The target is a carboxymuconolactone decarboxylase-like domain-containing protein from Sphingomonadales.

Target sequence: MEGFPVVTRDACDETQRRLWDELTLGPRGFYTGGAEARRLPDLYNAWMQFPEFGEQMLRLGDALRSNHELSGRLREIVVLTTSALLGAQVEFDFHIPFAQNEGLTEAVIDALHCGVTPPFDNVADRAVYQANVQLVREGAMTADVRDAVLDAIGHRGLMQLIAAVMLYTVTAWTTNIARVQLADDFSADPQRLKDFFAGKPET

Starting nanobody, numbered sequentially along the chain: QLQLVESGGGLVQAGGSMRLSCAASGSISTYLMGWHRQAPGKQRELVAAISPKIGATDDSVKGRFTISRDNTKNTVYLQMNSLKVEDTAVYYCARSSRPGSTIYEYWGQGTQVTVSS

Predicted complex (target, then binder):
């Protein structure tokens, strides 16, 4: 079976239209097509099948980008790690330039792609990576990994890590089931995209 | 049914080198391939992996091991240099369940590597 049905703007019911308008007229409009959008990116198109859920995922993404105990760099480690572990190559590839913008090296990104422990040069990156792997594979953390995360980013950061792993698990599962190809509908300015995913204010 | 057969293991002195081979009975070109090892009393661990695009090694063996593949021979190689006693283990070749997955489904029987001091 191929992915999810394509939802057009004209075919939206009331709840779908609310999500469509938020996606296209809100902060994401610069890469979803704005007022003239005719088709949503494949991930968001899948969420049109349960738009109430899609709305909450947008709130979660907004919260993660506007709170920085789990930094933009650490969020990119989370999305790459989670995507690789779950075989979501499209999502992994989409995030490579954002990870590079956060200063992740080619060696680190290659290791994440292959599922081996990267040559991290700082304690926070390593702690978050290890916790991410344990959460995805075991649904838990060993005490030493939890303590390392707490030392690096505190309890508030630990909750942001859990939330980020949840979010990127959902997107990985969705893109795997939807059989999403790398979206080529991004005509937006690459630097603006990088700033958005880093959680930087629009300039 | 895919078969994976490791070869090239044996006894080597610390500081030495060894090359492992993994011959597959079918195509590996679109899959993640990995070398895992299991030392006595320890859990099996991934030490190197190679996708269709790129290979990488685990940080625990950084700079000492190199993974490569020859898709025309359906073979994956692990070059191990500067071997240490702690590299002593049974080394297993594995292939992922599907293209794009990091979940390993198919496993060889393993080849013993013993590093003497």
């Amino acid at each position: 079976m191929e992915g999810f049905p394509v939802v057009t703007r004209d075919a939206c019911d009331e709840t779908q239209r609310r999500l469509w308008d938020e996606l296209t007229l809100g902060p994401r409009g610069f890469y979803t097509g704005g007022a003239e959008a005719r088709r949503l990116p494949d991930l968001y198109n899948a969420w049109m099948q349960f738009p109430e859920f899609g709305e909450q995922m947008l709130r979660l993404g907004d919260a993660l980008r506007s709170n920085h105990e789990l930094s933009g760099r650490l969020r990119e480690i989370v999305v790459l790690t989670t995507s690789a572990l779950l075989g979501a190559q499209v999502e992994f590839d989409f995030h490579i330039p954002f990870a590079q913008n956060e200063g992740l090296t080619e060696a680190v990104i290659d290791a994440l792609h292959c599922g081996v422990t990267p040559p991290f040069d700082n304690v926070a990156d390593r702690a978050v990576y290890q916790a991410n792997v344990q959460l995805v594979r075991e649904g838990a953390m060993t005490a030493d990994v939890r303590d390392a995360v707490l030392d690096a980013i505190g309890h508030r950061g630990l909750m942001q890590l859990i939330a980020a792993v949840m979010l990127y698990t959902v997107t990985a599962w969705t893109t795997n089931i939807a059989r999403v190809q790398l979206a080529d509908d991004f005509s937006a300015d690459p630097q603006r995209l990088k700033d958005f995913f880093a959680g930087k204010p629009e300039t | 049914q895919l078969q994976l057969v490791e070869s090239g293991g044996g006894l080597v002195q610390a500081g030495g080198s060894m090359r492992l081979s993994c011959a597959a009975s079918g195509s590996i070109s679109t899959y993640l391939m990995g070398w895992h090892r299991q030392a006595p009393g320890k859990q099996r661990e991934l030490v190197a992996a190679i996708s269709p695009k790129i290979g990488a090694t685990d940080d625990s063996v950084k700079g000492r091991f190199t993974i490569s593949r020859d898709n025309t021979k359906n073979t994956v190689y692990l070059q191990m240099n500067s071997l240490k006693v702690e590299d002593t283990a049974v080394y297993y070749c594995a292939r992922s369940s599907r293209p794009g997955s990091t979940i390993y489904e198919y496993w060889g029987q393993g080849t013993q590597v013993t590093v003497s001091s």

All structures and binding outcomes here are computed predictions, not measurements.

## Trial 1: A49V

Problem: The binder's Ala49, in CDR2, rests against target Cys114. What does A49V do?

Solution: Predicted binding is greatly reduced, and no reliable complex emerges. There is probably too little room for valine's extra methyl groups.

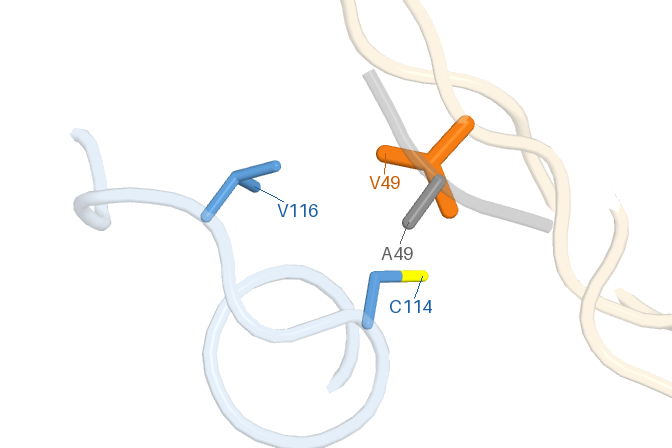
A49V beside target Cys114 and Val116, with the old side chain gray, the new one orange and target residues blue. Each close-up shows one of several predicted models, with close polar atoms joined by dashes; the text goes by what most predictions agree on, which may be fewer bonds.

## Trial 2: I103F/Y104V

Problem: In CDR3, Ile103 grazes target Leu85, and Tyr104 grazes target Cys114. How does I103F/Y104V compare with the start?

Solution: It scores far below, with no convincing placement on the target. Either added bulk at 103 or the lost ring at 104 could be responsible.

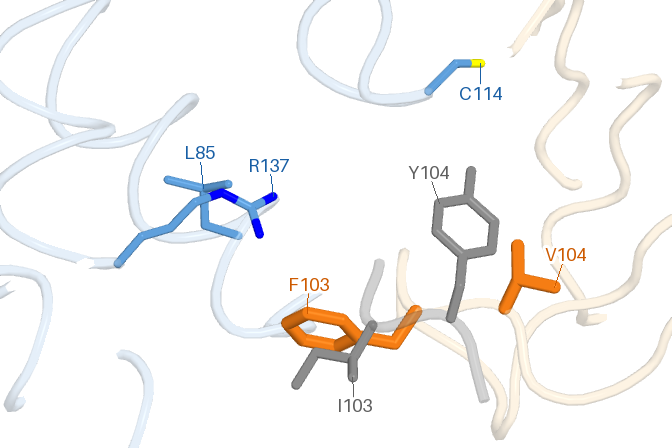
I103F/Y104V with target Leu85, Cys114 and Arg137.

## Trial 3: G55L/S101L/T102D

Problem: Binder Gly55 and Ser101 brush target Cys114 and Gly87, respectively. Binder Thr102 sits against target Ala84 and hydrogen-bonds to the Ala84 and Leu85 backbone. What follows from G55L/S101L/T102D?

Solution: A much weaker binder is expected, and its position is uncertain. Aspartate may suit that backbone poorly, or the leucines may crowd the interface.

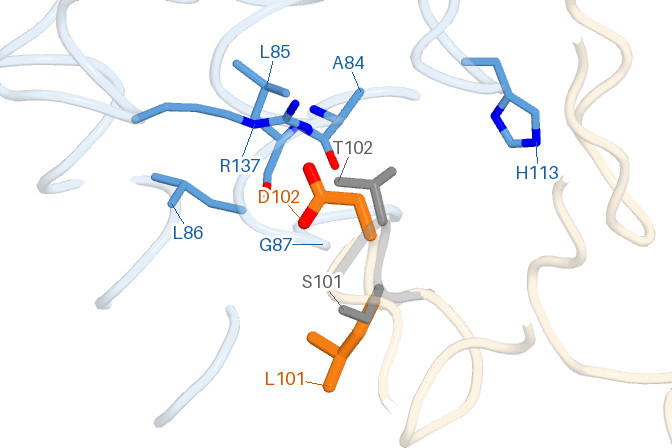
T102D and S101L overlaid on the earlier pose, near target Ala84, Leu85 and Gly87.

## Trial 4: G55Y/G100D/Y104M

Problem: Binder Gly55 and Tyr104 lightly touch target Cys114, while binder Gly100 skims target Gly87. How does G55Y/G100D/Y104M fare?

Solution: It is predicted to be strongly deleterious, so the start remains the best design so far. No dependable pose appears, perhaps because the loops need glycine's backbone freedom or the ring of Tyr104.

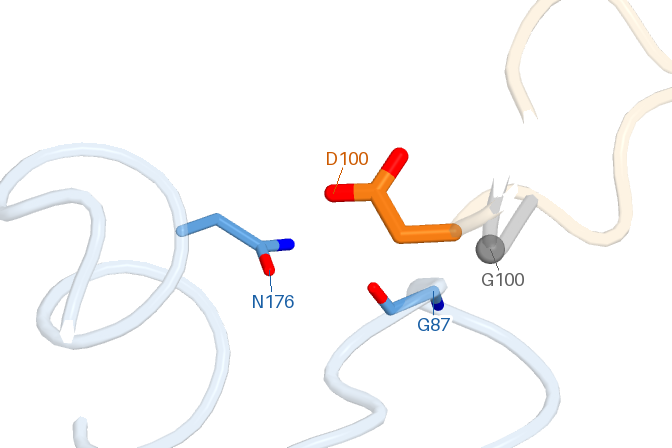
G100D overlaid on the earlier pose, near target Gly87 and Asn176.

## Trial 5: T102L

Problem: Binder Thr102 hydrogen-bonds to the backbone of target Ala84 and Leu85. What happens when T102L makes this side chain nonpolar?

Solution: Predicted binding is improved, and T102L is carried forward. Leucine lies against target Ala84, Leu85 and Gly115, and this broader packing plausibly outweighs the lost hydrogen bonds. Elsewhere, binder Ala49 eases off target Cys114, and binder Asp58 off target Val116.

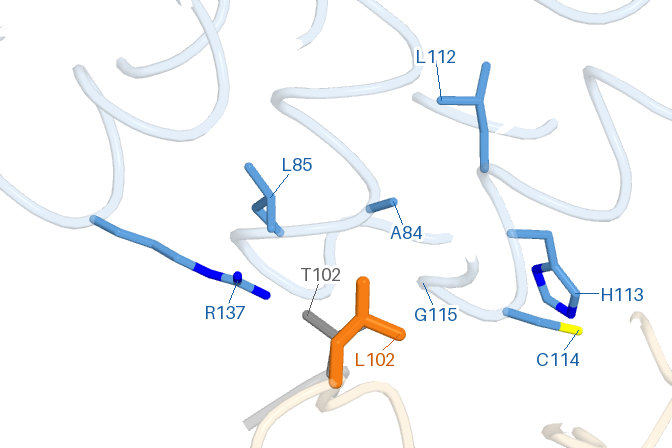
T102L with target Ala84, Leu85 and Gly115.

## Trial 6: A49I

Problem: Binder Ala49 now only grazes target Cys114 and Val116. What is the effect of A49I?

Solution: The variant scores far below the best design so far and cannot be placed reliably. As with valine, a branched side chain seems too large here.

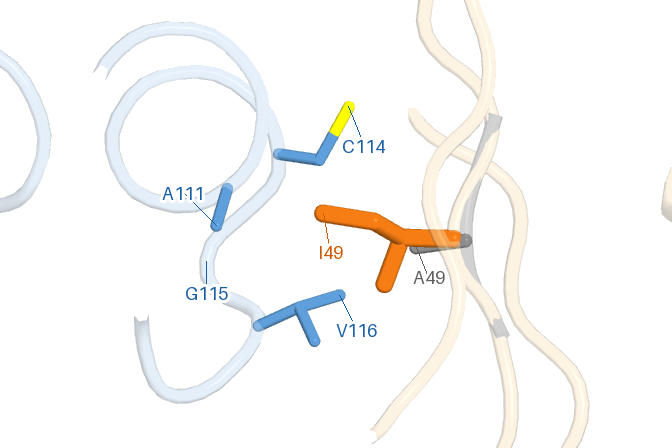
A49I overlaid on the earlier pose, near target Cys114 and Val116.

## Trial 7: I54D

Problem: Ile54, in CDR2, leans on target Asp110. How does I54D affect the design?

Solution: Predicted binding is sharply reduced, with no credible complex. The change likely trades useful packing for repulsion between two carboxylates.

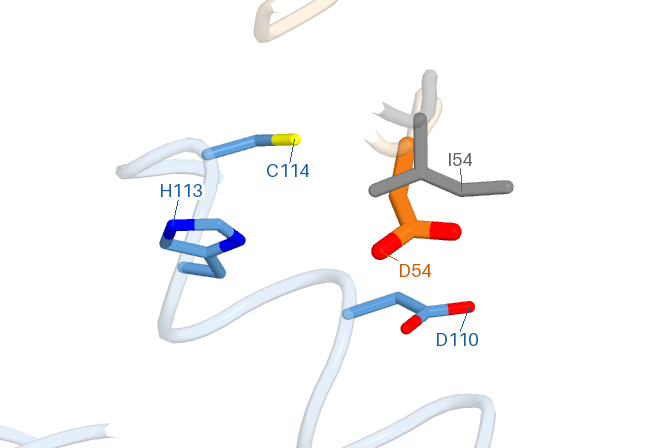
I54D with target Asp110, His113 and Cys114.

## Trial 8: L32M/L102N/I103A

Problem: Leu32, in CDR1, contacts target Cys114. Binder Leu102 covers target Ala84, Leu85 and Gly115, while binder Ile103 has no consistent partner. What does L32M/L102N/I103A do?

Solution: It scores above the best design so far, and all three changes are kept. Met32 still meets target Cys114, whereas Asn102 makes only glancing contacts. Binder Ala49 and Asp58 settle back against target Cys114 and Val116, respectively. That closer seating may explain the gain, but no single change can be credited.

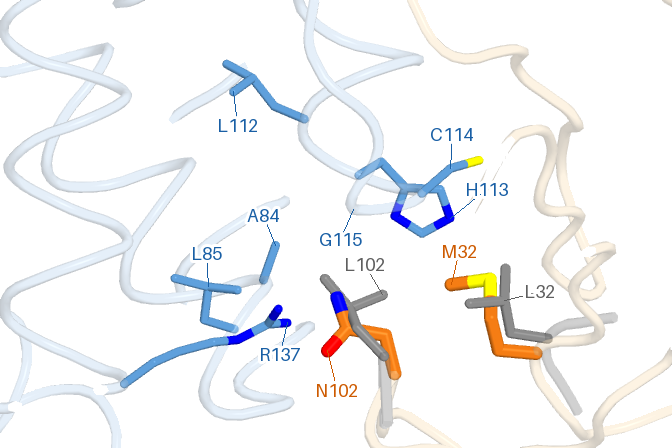
L102N and L32M with target Ala84, Leu85 and Cys114.

## Trial 9: A49Y/I54E

Problem: Binder Ala49 touches target Cys114, and binder Ile54 now spans target Asp110 and His113. Where does A49Y/I54E rank?

Solution: It scores far below the best design so far and lacks a trustworthy pose. Crowding at 49 and a negative charge near target Asp110 could both contribute.

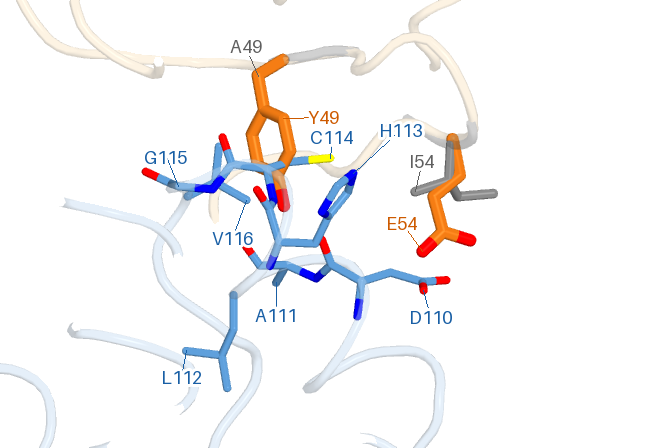
A49Y/I54E overlaid on the earlier pose, near target Asp110, His113 and Cys114.

## Trial 10: I54V/D58Y

Problem: Binder Ile54 contacts target Asp110 and His113. Binder Asp58 lies along target Val116 and Thr117, hydrogen-bonding to the latter's backbone and side chain. What comes of I54V/D58Y?

Solution: The pair is predicted to be strongly deleterious. Val54 retains only target Asp110, and Tyr58 keeps the packing without the hydrogen bonds. Neighboring Asp59 also loses its backbone hydrogen bond with target Thr117. Disruption of this polar network is the likely cost, despite new contacts elsewhere.

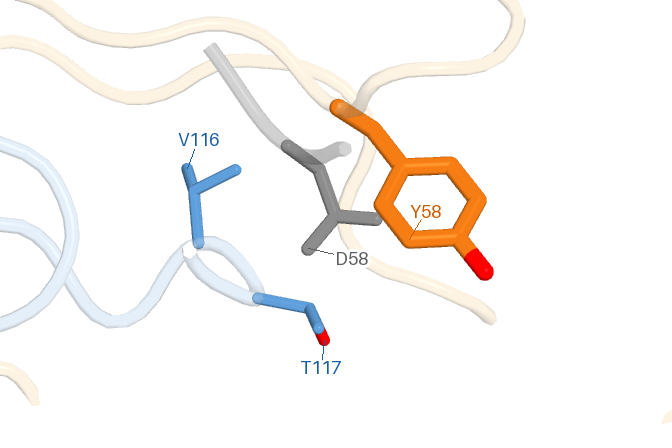
D58Y with target Val116 and Thr117.

## Trial 11: K53D/I54L

Problem: Binder Lys53 just reaches target Asp93, and binder Ile54 rests on target Asp110 and His113. How does K53D/I54L compare?

Solution: It is expected to be a much weaker binder. Asp53 has no stable partner, Leu54 keeps only target Asp110, and binder Ser51 loses its hydrogen bond to target His113. Charge reversal near an acidic residue, leucine's different branching, or both may unsettle CDR2.

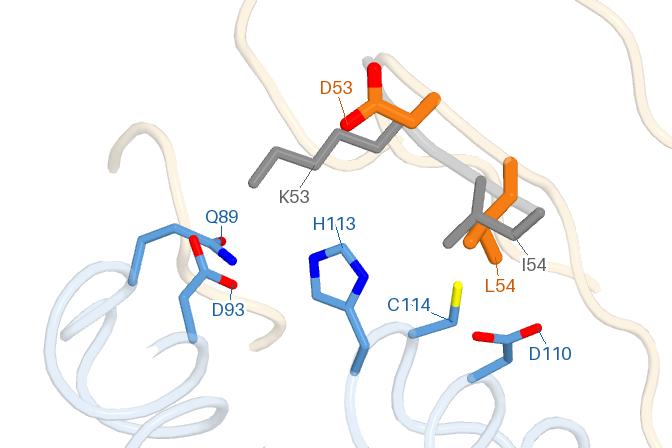
K53D/I54L with target Asp93, Asp110 and His113.

## Trial 12: S51D/I54K/T57F

Problem: In the binder, Ser51 hydrogen-bonds to target His113, Ile54 meets target Asp110 and His113, and Thr57 skims target Val116 and Thr117. What does S51D/I54K/T57F bring?

Solution: Predicted binding is greatly reduced. The pose shifts, with Lys54 forming a salt bridge to target Asp93 and Phe57 contacting target Asp110, Cys114 and Val116. However, Asp51 lacks serine's hydrogen bond, and binder Ala49 and Ala56 lose their packing against target Cys114. The new contacts apparently cannot replace the original fit.

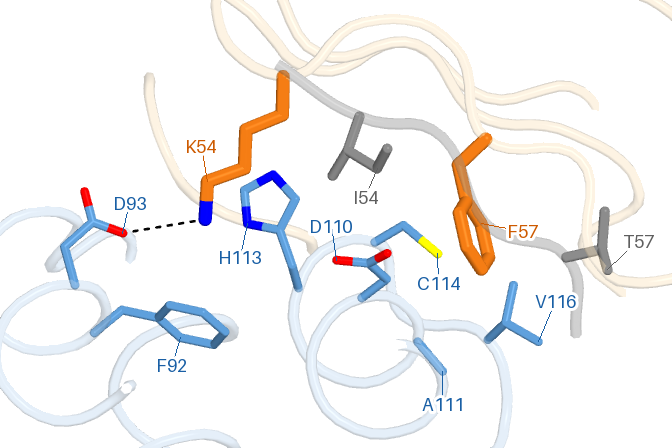
I54K and T57F with target Asp93, Asp110, Cys114 and Val116.

## Trial 13: T57F

Problem: Binder Thr57 has only faint contact with target Val116 and Thr117. What does T57F do alone?

Solution: It scores below the best design so far. Phe57 merely brushes target Val116. Despite some new contacts elsewhere, binder Ser51 loses target His113 and binder Ala56 loses target Ala111, suggesting that the ring disturbs how CDR2 sits.

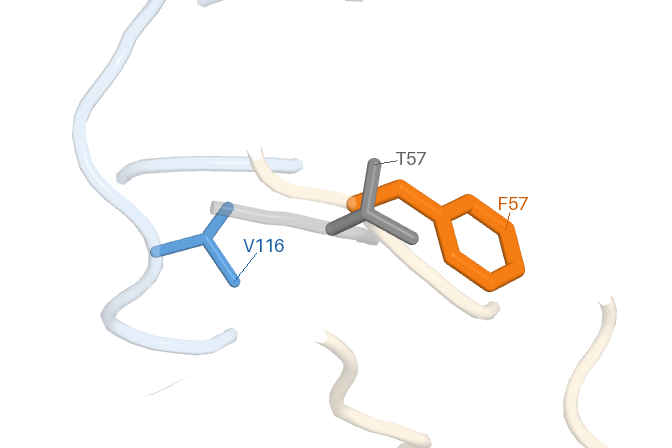
T57F with target Val116.

## Trial 14: S51F/I54T/A56L

Problem: Binder Ser51 and Ile54 both contact target His113, with Ile54 also on target Asp110. Binder Ala56 nestles against target Ala111 and Cys114. How does S51F/I54T/A56L fare?

Solution: A far weaker binder is expected, with no well-defined complex. Enlarging two small, closely packed residues and removing serine's hydroxyl may spoil the fit, though Thr54 could also contribute.

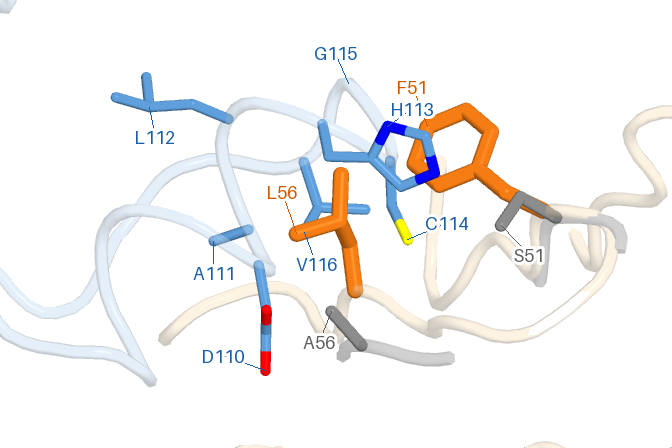
A56L and S51F overlaid on the earlier pose, near target Ala111, His113 and Cys114.

## Trial 15: A49M/D58Q

Problem: Binder Ala49 sits on target Cys114, and binder Asp58 hydrogen-bonds to target Thr117. What results from A49M/D58Q?

Solution: Predicted binding is much reduced, and the placement is unreliable. Methionine may be too large despite its flexibility, and the longer glutamine may miss aspartate's hydrogen-bond geometry.

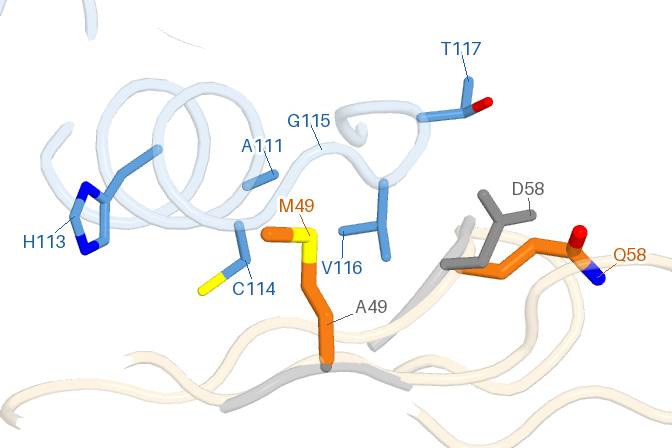
A49M/D58Q overlaid on the earlier pose, near target Cys114, Val116 and Thr117.

## Trial 16: I54V/N102L

Problem: Binder Ile54 lies against target Asp110 and His113, while binder Asn102 lightly touches target Ala84, Leu85, Cys114, Gly115 and Arg137. What does I54V/N102L do?

Solution: The pair is predicted to be beneficial and is kept. Val54 preserves both contacts, and Leu102 fits against target Ala84, Leu85 and Cys114. Renewed nonpolar packing plausibly helps, as in trial 5, although neither change is isolated here. Valine's acceptance also points toward D58Y as the main liability in trial 10.

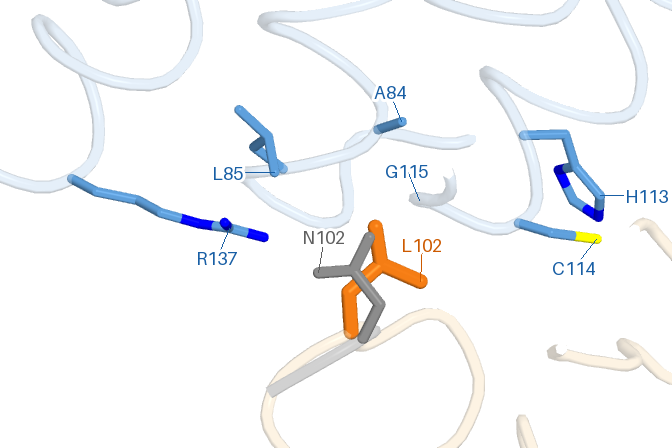
N102L with target Ala84, Leu85 and Cys114.

## What the predictions favor

The best design overall carries L32M/I54V/T102L/I103A relative to the start, scores far above it and has a confidently predicted interface.

Final sequence: QLQLVESGGGLVQAGGSMRLSCAASGSISTYMMGWHRQAPGKQRELVAAISPKVGATDDSVKGRFTISRDNTKNTVYLQMNSLKVEDTAVYYCARSSRPGSLAYEYWGQGTQVTVSS

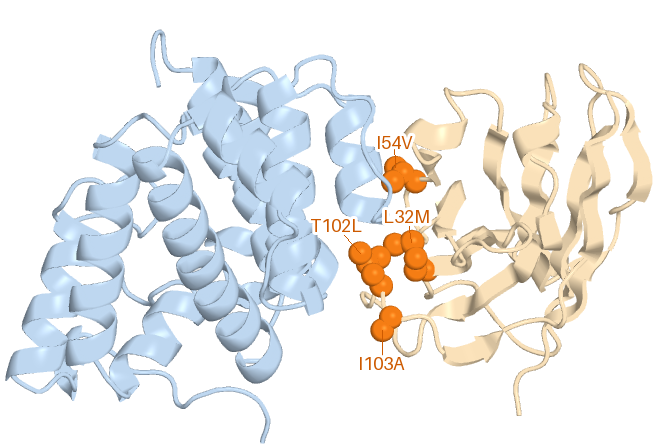
The final complex, with the target pale blue, the binder pale orange and side chains that differ from the start as orange spheres.

The predictions favor a close fit along the target from Asp110 to Pro119. The binder's small Ala49 and Ala56, together with Met32, surround target Cys114, while framework Leu46 meets target Val116. Binder position 54 suits isoleucine or valine against target Asp110 and His113, and position 102 suits leucine against target Ala84 and Leu85.

Polar contacts frame this packing. Binder Ser51 hydrogen-bonds to target His113, and binder Asp58 and the backbone of Asp59 hold target Thr117. The final model adds salt bridges from binder Lys53 to target Asp93 and from binder Asp59 to target Arg126, although binder Arg98 lies near the like-charged target Arg179.

The predictions argue against enlarging binder Ala49, placing an acid at 54 or putting phenylalanine at 57. More tentatively, since these changes came only in combinations, they favor leaving binder Ser51, Lys53, Gly55, Ala56, Asp58, Gly100, Ser101 and Tyr104 as they are.